# Mutating a nanobody against a plasmid stabilization protein

The target is a plasmid stabilization protein from Campylobacterales.

Target sequence: MQIVRSRGYLLDLQEIMEYIAKDSLEQAFKFEMDLDSKINKLDYMPYKCRKSIYFDDKNIRDLIFKGYVVTYRIESDKIMVIAIIKYRNYREES

Starting nanobody sequence: EVQLVESGGGVVQPGGSLRLSCAASGFTFSTSYMYWYRQAAGIERELIARISNFGIILYVDSVKGRFTISRDNSENTMYLQMNSLRAEDTGLYYCAAAVRQSSSGKYTDYWGQGTLVTVSS

In silico complex, binder last:
Amino acid sequence: MQIVRSRGYLLDLQEIMEYIAKDSLEQAFKFEMDLDSKINKLDYMPYKCRKSIYFDDKNIRDLIFKGYVVTYRIESDKIMVIAIIKYRNYREES
Amino acid sequence: EVQLVESGGGVVQPGGSLRLSCAASGFTFSTSYMYWYRQAAGIERELIARISNFGIILYVDSVKGRFTISRDNSENTMYLQMNSLRAEDTGLYYCAAAVRQSSSGKYTDYWGQGTLVTVSS
């Protein structure tokens, strides 16, 4: 099953990386590398993560990672990674 | 065997430009994180720029706005365009790669030998 990262996700991630990098470039790089590793494993058990709080759709899941939420959609032939947001914002919307 | 070969270093005047290249072989370039480091005499090697496999770019503040990192996955090559060069940019510039091992998923770091950049009047 293919894993595809949307442009929206990549723009979100760029902002987060820049935020973390104000404190430490090495922490920003480790964040992205660890996150990328978690995302690359989603095709093993795609429904393992919780159902997204933003959509009433069983195929849209939320991966929680180090205070951030990655939203992805499970499709027949791929997993689409849609967005990443700060967990504080996630809790405020639920 | 993993190889990273830097080129494009040289002597330039302050305010000048150089373009560095890093040719990569022996690993899957398109899935690797790529870095530029530099080392001035008597100073520890410092990271200056990084480009991820998906194109996420970060610079240190001292080069932001002056240096541009890029990659061409079809040619297995990373570049560093250096503009508005200053005397403090003088140093040995290294290409580095974090290469994901397919069997373990862990990243292994590899380094080039460096290319010398000298900024002097």
């Amino acid at each position: 099953m293919q894993i595809v990262r949307s442009r929206g996700y990549l723009l979100d991630l760029q902002e987060i990386m820049e935020y973390i990098a104000k404190d430490s470039l090495e922490q920003a790089f480790k964040f992205e590398m660890d996150l990328d590793s978690k995302i690359n494993k989603l095709d093993y058990m795609p429904y393992k993560c919780r159902k997204s709080i933003y959509f009433d759709d069983k195929n849209i899941r939320d991966l929680i990672f180090k205070g951030y939420v990655v939203t992805y959609r499970i499709e027949s032939d791929k997993i689409m990674v849609i967005a990443i947001i700060k967990y504080r914002n996630y809790r405020e919307e639920s | 065997e993993v190889q990273l070969v830097e080129s494009g270093g040289g002597v330039v005047q302050p305010g000048g430009s150089l373009r560095l290249s890093c040719a990569a072989s022996g690993f899957t370039f398109s899935t690797s994180y790529m870095y530029w480091y530099r080392q001035a005499a008597g100073i520890e090697r410092e990271l200056i720029a990084r480009i991820s496999n998906f194109g996420i770019i970060l610079y240190v503040d001292s080069v932001k706005g002056r240096f541009t990192i890029s990659r061409d996955n079809s040619e297995n090559t990373m570049y560093l365009q250096m503009n508005s060069l200053r005397a403090e940019d003088t140093g040995l510039y290294y290409c580095a790669a974090a290469v994901r091992q397919s069997s373990s998923g862990k990243y292994t770091d590899y380094w080039g030998q460096g290319t010398l950049v000298t900024v002097s009047s």

All structures and binding outcomes here are computational predictions, and none has been measured.

## Trial 1: T31N+F54H

What do T31N in CDR1 and F54H in CDR2 do to the starting design? Together they are predicted to improve binding, and this variant becomes the reference, the design that new mutations are made on and compared with.

Like the phenylalanine it replaces, His54 lies against target Arg5 and Leu10, but its polar ring adds hydrogen bonds to target Arg5 and Asp36. Position 31 makes no lasting target contact either way, so His54 is the likelier contributor, though neither mutation is tested alone.

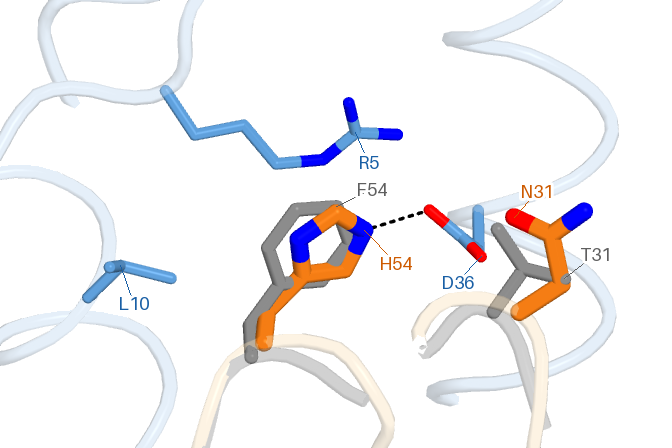
F54H and T31N with target Arg5, Leu10 and Asp36, showing old side chains in gray, new ones in orange and target residues in blue. Each close-up shows one of several predicted models, with close polar atoms joined by dashes; the description keeps to bonds found in a majority of the models.

## Trial 2: D109T

How does D109T in CDR3 fare? Predicted affinity is higher, and Thr109 joins the reference. The mutation removes a negative charge, but neither side chain consistently reaches the target, so the contacts do not explain the gain.

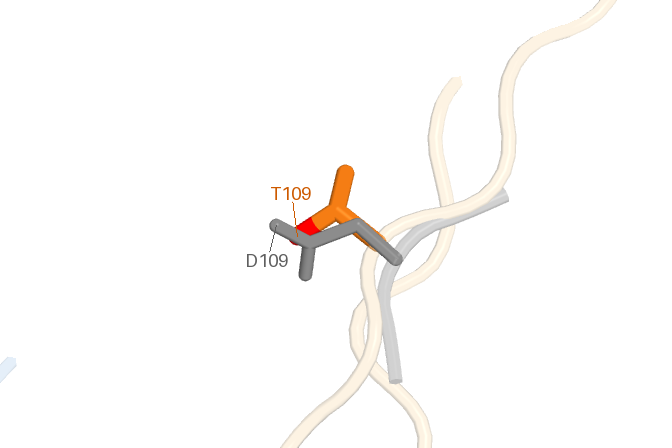
D109T, with no target residue near enough to draw.

## Trial 3: Y33H

What happens with Y33H in CDR1? The variant is expected to be a much weaker binder and is set aside.

Tyr33 rests against target Glu32 and Met33 and hydrogen-bonds to Asp36. The smaller, more polar histidine keeps only Met33, and binder Ile56 and Leu58 also lose contacts. New interactions elsewhere, including a hydrogen bond from binder Tyr107 to target Asp36, apparently cannot compensate.

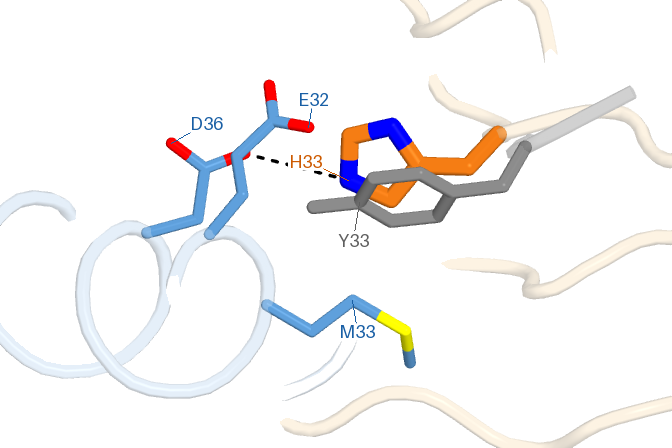
Y33H beside target Glu32, Met33 and Asp36.

## Trial 4: I56V

Does I56V in CDR2 change anything? It is predicted to impair binding, so isoleucine stays.

Ile56 nestles among target Leu10, Leu13, Gln14, Met17 and Glu32, all in helices. Valine, one carbon smaller, no longer reaches Leu10, and binder Leu58 loses target Leu25. This largely hydrophobic patch seems to need the fuller side chain.

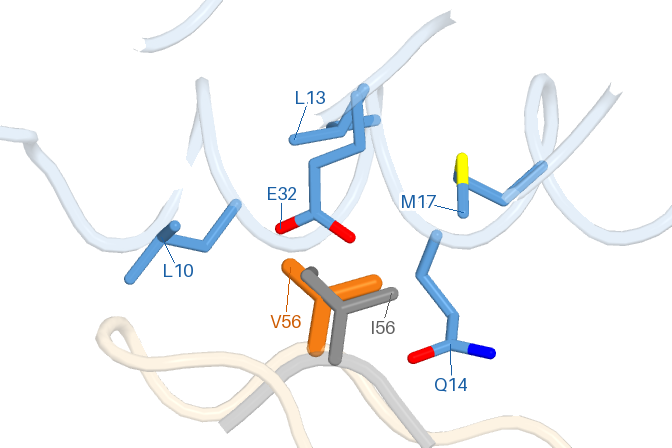
I56V among target Leu10, Leu13, Gln14, Met17 and Glu32.

## Trial 5: Y33F+I57K

What about Y33F in CDR1 with I57K in CDR2? Predicted affinity is essentially unchanged, and the reference stands.

Phe33 keeps the contacts with target Glu32 and Met33 but lacks the hydroxyl that bonds to Asp36. Unless the mutations offset each other, the ring matters more than that bond. Position 57 hydrogen-bonds to target Gln14 through its backbone, which lysine does too.

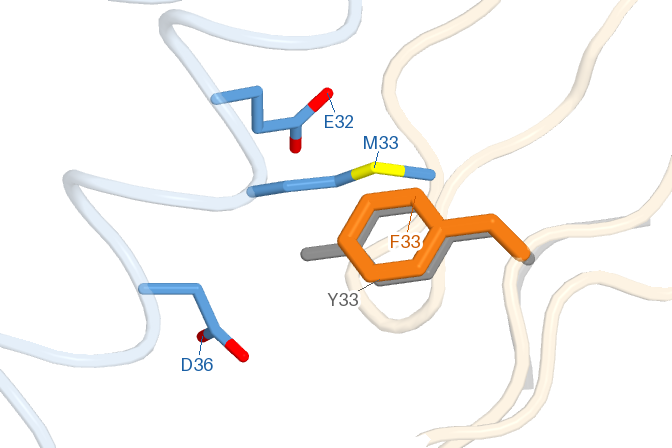
Y33F with target Glu32, Met33 and Asp36.

## Trial 6: F29I+N53S+I56V

How does F29I in CDR1 combine with N53S and I56V in CDR2? The combination is far inferior by the score and is dropped.

Ser53 only grazes target Asp36, where the longer Asn53 makes a hydrogen bond. Val56 loses target Leu10 and Glu32, while binder position 29 has no stable target contact in either form. The drop exceeds that of I56V alone, suggesting a further cost from one or both companions.

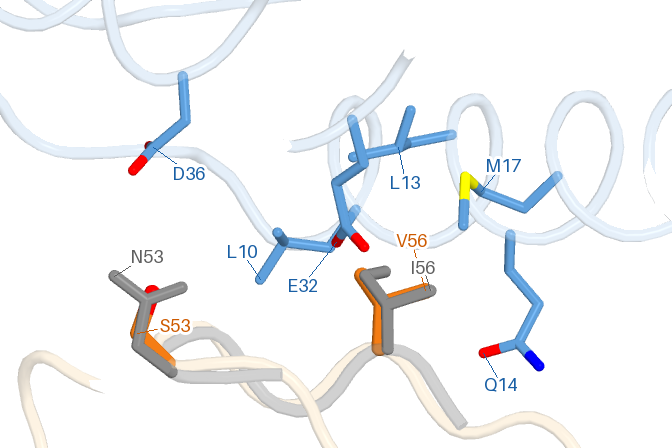
I56V and N53S with target Leu10, Leu13, Gln14, Met17, Glu32 and Asp36.

## Trial 7: F29I+T108D

And if F29I is paired with T108D in CDR3? The pair is expected to hurt binding, and neither is kept. Neither position steadily engages the target before or after, so the contacts offer no explanation. The binder's Phe29 may support the shape of CDR1, but that is conjecture.

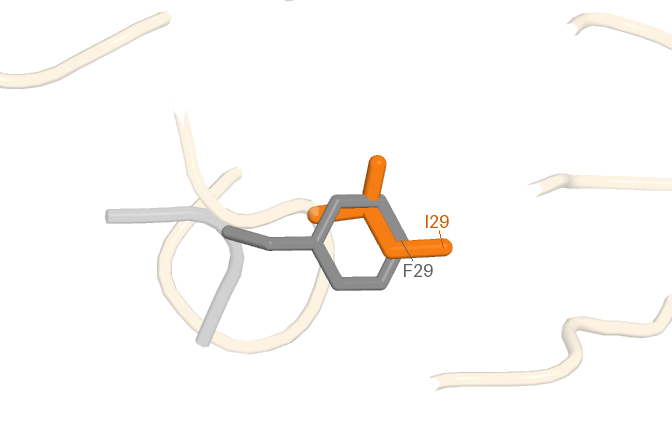
F29I in the binder, with no target residue close enough to show.

## Trial 8: I56V+Y107W

What comes of I56V together with Y107W in CDR3? Predicted affinity is much lower, so the reference holds.

Trp107 meets target Met33 as tyrosine does, but Val56 now retains only target Gln14, losing Leu10, Leu13, Met17 and Glu32. Valine alone loses far less, so the bulkier tryptophan may shift how the nanobody sits.

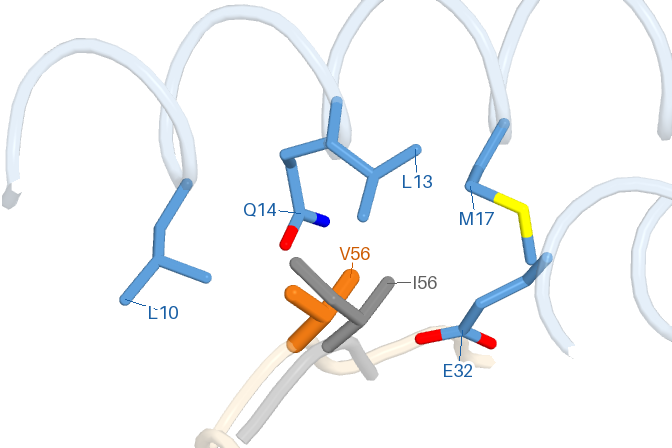
I56V with target Leu10, Leu13, Gln14, Met17 and Glu32.

## Trial 9: Y33N+N53S+R100K

Where do Y33N, N53S and R100K, one in each CDR, lead? They are predicted to impair binding and are not carried forward.

Asn33 only brushes target Glu32 and Met33, and neither it nor Ser53 keeps a hydrogen bond to target Asp36. Lys100, like arginine, is at the edge of contact with target Ser37. Binder Ser52 also loses its bond to target Glu32, and binder Ile56 loses Met17 and Glu32. As with Y33H, shrinking residue 33 may unsettle CDR2.

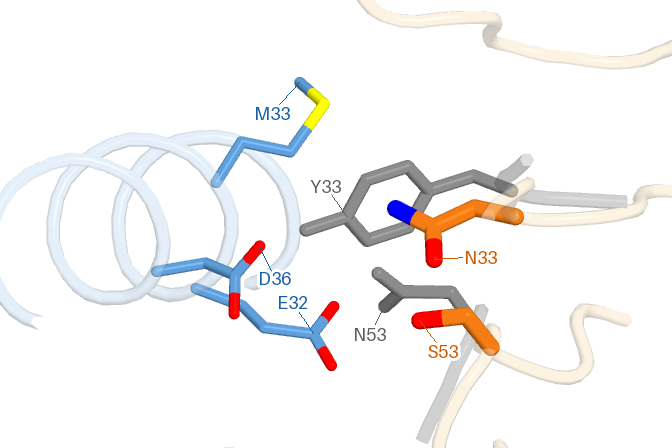
Y33N and N53S near target Glu32, Met33 and Asp36.

## Trial 10: N53P+R100K+T108E

What is the effect of N53P in CDR2 with R100K and T108E in CDR3? This design is expected to be a stronger binder, and all three mutations enter the reference.

Lys100 now hydrogen-bonds to target Ser37, Pro53 gives up the bond to target Asp36, and position 108 remains without a regular partner. The new bond may help, or proline may stiffen CDR2 usefully. No mutation can take sole credit, and the same lysine makes no such bond in trial 9.

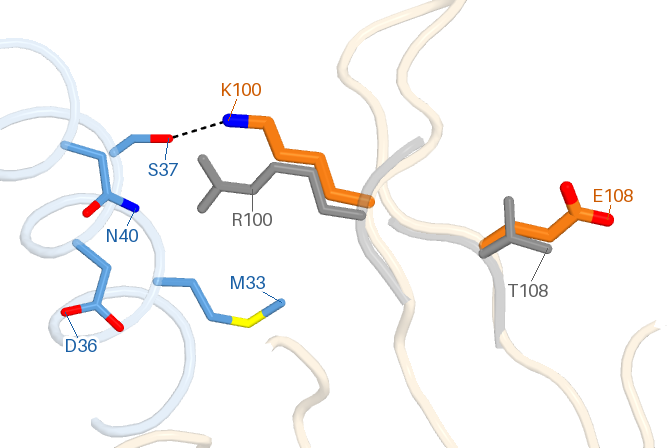
R100K and T108E with target Met33, Asp36, Ser37 and Asn40.

## Trial 11: S52P+L58I

How does CDR2 take S52P and L58I? They are predicted to impair binding severely, and both are discarded.

Proline has no hydroxyl to continue Ser52's hydrogen bond to target Glu32. Leu58 spans target Met17, Glu18, Ala21, Leu25 and Phe29, whereas isoleucine, branching nearer the backbone, merely skims Met17 and Phe29. Binder Tyr33, His54 and Ile56 also lose interactions, and binder Lys100 ends up near the similarly charged target Lys41. Either mutation could drive this disruption.

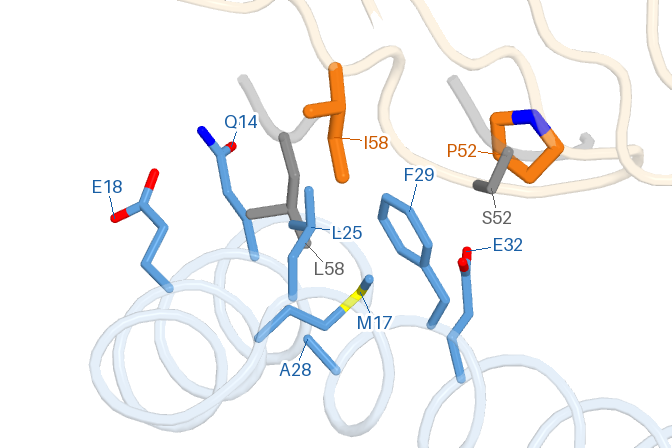
L58I and S52P with target Gln14, Met17, Glu18, Leu25, Ala28, Phe29 and Glu32.

## Trial 12: H54F+T109D

What if H54F and T109D restore two starting residues? The result is inferior by the score, so His54 and Thr109 remain.

Phe54 touches target Arg5, Leu10 and Asp36 but cannot form histidine's hydrogen bond to Asp36. Position 109 still has no steady target contact. Since trial 2 already favors threonine there, the loss cannot be assigned to position 54 alone.

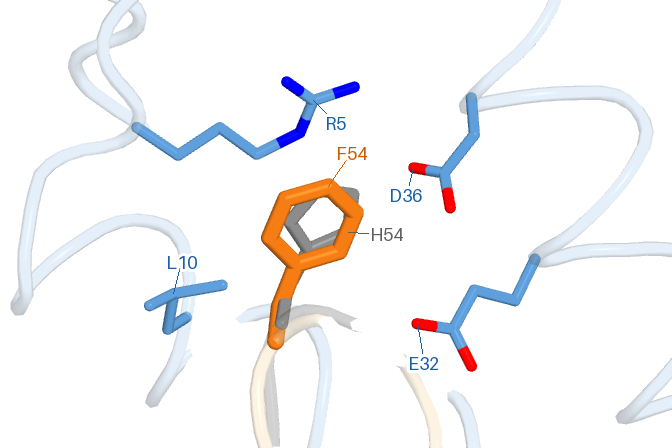
H54F with target Arg5, Leu10, Glu32 and Asp36.

## Trial 13: Y33D+I56W

What follows from Y33D in CDR1 and I56W in CDR2? Predicted affinity is far lower, and the reference is retained.

The variant cannot be placed reliably on the target, so its contacts are unknown. Plausibly, aspartate puts a negative charge beside target Glu32 and Asp36, while tryptophan overfills the space that Ile56 occupies.

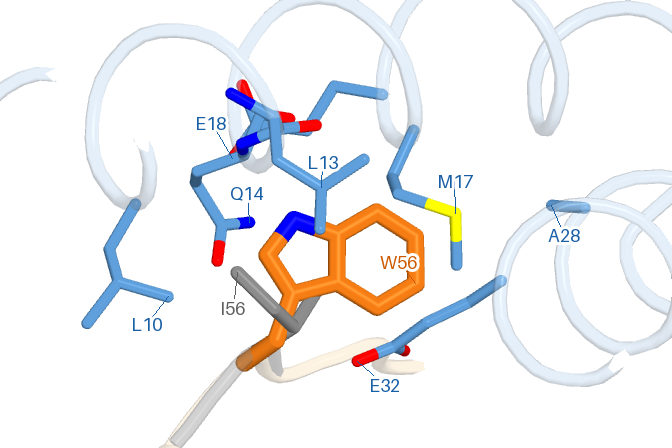
I56W, with the variant overlaid on the reference's pose, among target Leu10, Leu13, Gln14, Met17, Glu18, Ala28 and Glu32.

## Trial 14: Y35F+R50F

How do Y35F in CDR1 and R50F in CDR2 perform? They are predicted to improve binding, and both pass into the reference.

Arg50 lies against target Phe29, hydrogen-bonds to its backbone and forms a salt bridge with target Glu32. Phe50 keeps only the nonpolar contact, and position 35 still meets the same target ring. Framework Leu47 gains target Leu25, while binder His54 loses its bond to target Asp36 and binder Leu58 loses target Phe29. A more hydrophobic setting for that ring may outweigh the lost polar bonds, since burying polar groups means stripping away their water.

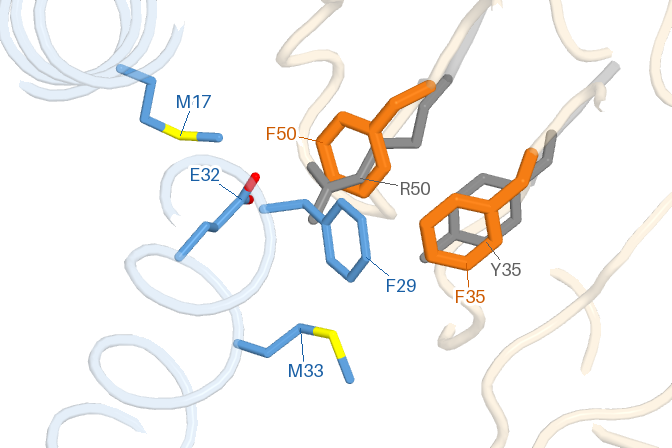
R50F and Y35F with target Met17, Phe29, Glu32 and Met33.

## Trial 15: Y107N

What does Y107N do in CDR3? Predicted affinity stays about level, and tyrosine is kept. The much smaller asparagine still contacts target Met33, which suggests that this position does not require an aromatic ring.

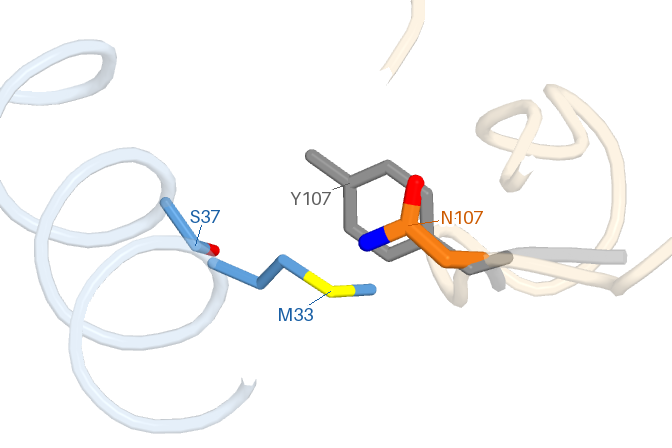
Y107N beside target Met33 and Ser37.

## Trial 16: S52Y+I56F+Y107W

What about S52Y and I56F in CDR2, plus Y107W in CDR3? The set is expected to hurt binding badly and is rejected.

No dependable binding arrangement emerges. In the reference, Ser52 bonds to target Glu32, Ile56 fits the patch around target Leu13, and Tyr107 meets target Met33. Every replacement is larger, so crowding is a reasonable guess.

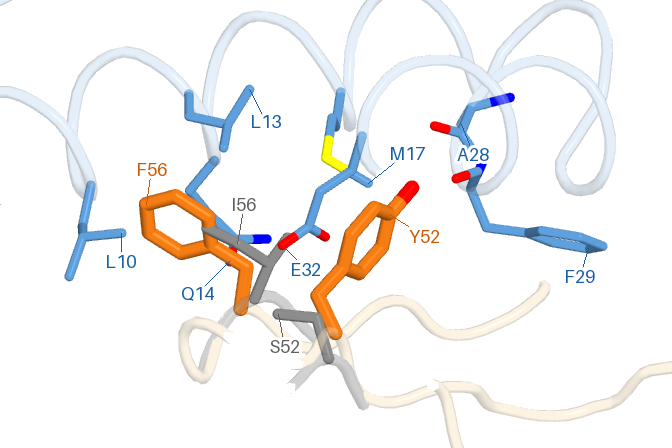
I56F and S52Y, with the variant superimposed on the reference's pose, among target Leu10, Leu13, Gln14, Met17, Ala28, Phe29 and Glu32.

## Trial 17: F50L+Y59L

How does the design respond to F50L and Y59L in CDR2? It is expected to be a far weaker binder, so both aromatic residues stay.

Leu50 still touches target Phe29, and Leu59 loses only a faint contact with target Leu25. Binder Leu47 even gains target Glu26, and binder His54 recovers its bond to target Asp36. These changes hardly explain so large a drop, though a ring at 50 may fit better, or Tyr59 may support the binder's own structure.

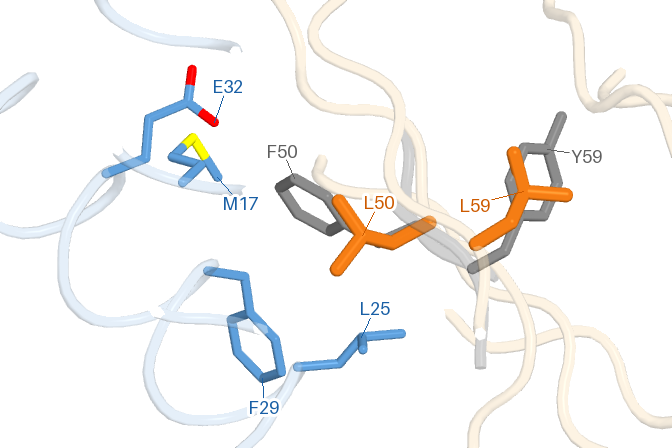
F50L and Y59L with target Met17, Leu25, Phe29 and Glu32.

## Trial 18: F35I+H54E+I57R

What happens when F35I in CDR1 joins H54E and I57R in CDR2? Predicted affinity is much lower, and none is adopted.

Ile35 keeps target Phe29, Glu54 trades target Arg5 for Leu10, and Arg57 loses the backbone bond to target Gln14. Binder Tyr33 and Phe50 find new contacts, but Ser52 loses its bond to target Glu32, and Ile56 slips off target Leu10 and Met17. The interface appears to shift, perhaps partly because Glu54 sits near the target's acidic Glu32 and Asp36.

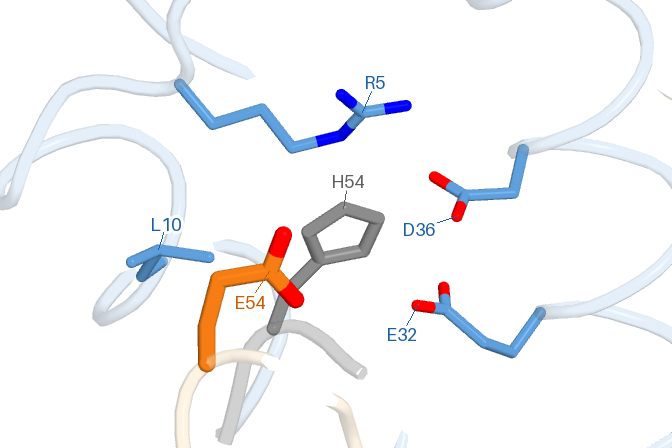
H54E with target Arg5, Leu10, Glu32 and Asp36.

## The resulting design: T31N+Y35F+R50F+N53P+F54H+R100K+T108E+D109T

The best design overall is the reference from trial 14. It is expected to be a much stronger binder than the starting nanobody, and its interface is predicted with confidence.

Final sequence: EVQLVESGGGVVQPGGSLRLSCAASGFTFSNSYMFWYRQAAGIERELIAFISPHGIILYVDSVKGRFTISRDNSENTMYLQMNSLRAEDTGLYYCAAAVKQSSSGKYETYWGQGTLVTVSS

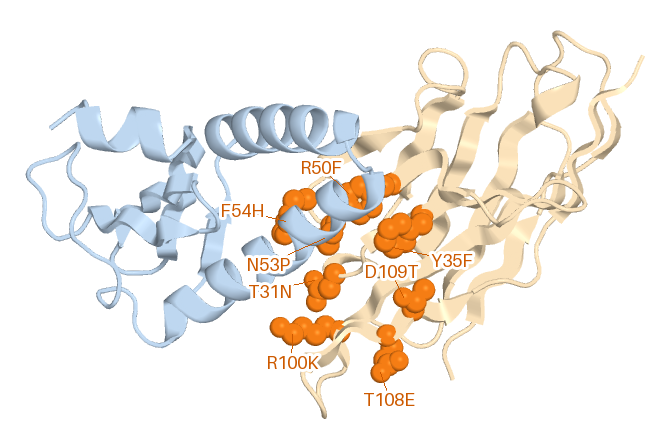
The whole final complex, with the target pale blue, the binder pale orange and side chains that differ from the start as orange spheres.

## What this target wants from a binder

The predictions favor closely fitted hydrophobic side chains against the target's helices. Binder Ile56 covers target Leu10, Leu13, Gln14, Met17 and Glu32, while binder Leu58 extends the coverage to Glu18, Ala21 and Leu25. Binder Phe35, Phe50 and Leu47 gather around target Phe29, and framework Leu47 and Val60 meet target Leu25. Binder position 33 does best with a six-membered aromatic ring against target Glu32 and Met33.

Around this core, the favored designs keep hydrogen bonds from the small Ser52 to target Glu32 and from the backbone of residue 57 to target Gln14. Individual bonds to target Asp36, the salt bridge to Glu32 and the ring at binder position 107 appear dispensable. Binder Thr109 is favored for reasons the contacts do not reveal, while Asn31, Pro53, His54, Lys100 and Glu108 are supported only in combinations.

The predictions argue against shortening Ile56 or putting a smaller polar residue at 33. With less certainty about the individual culprits, they also disfavor aromatic rings at 56, proline or tyrosine at 52, isoleucine at 29 or 58, glutamate at 54, and aliphatic replacements for the binder's rings at 35, 50 and 59.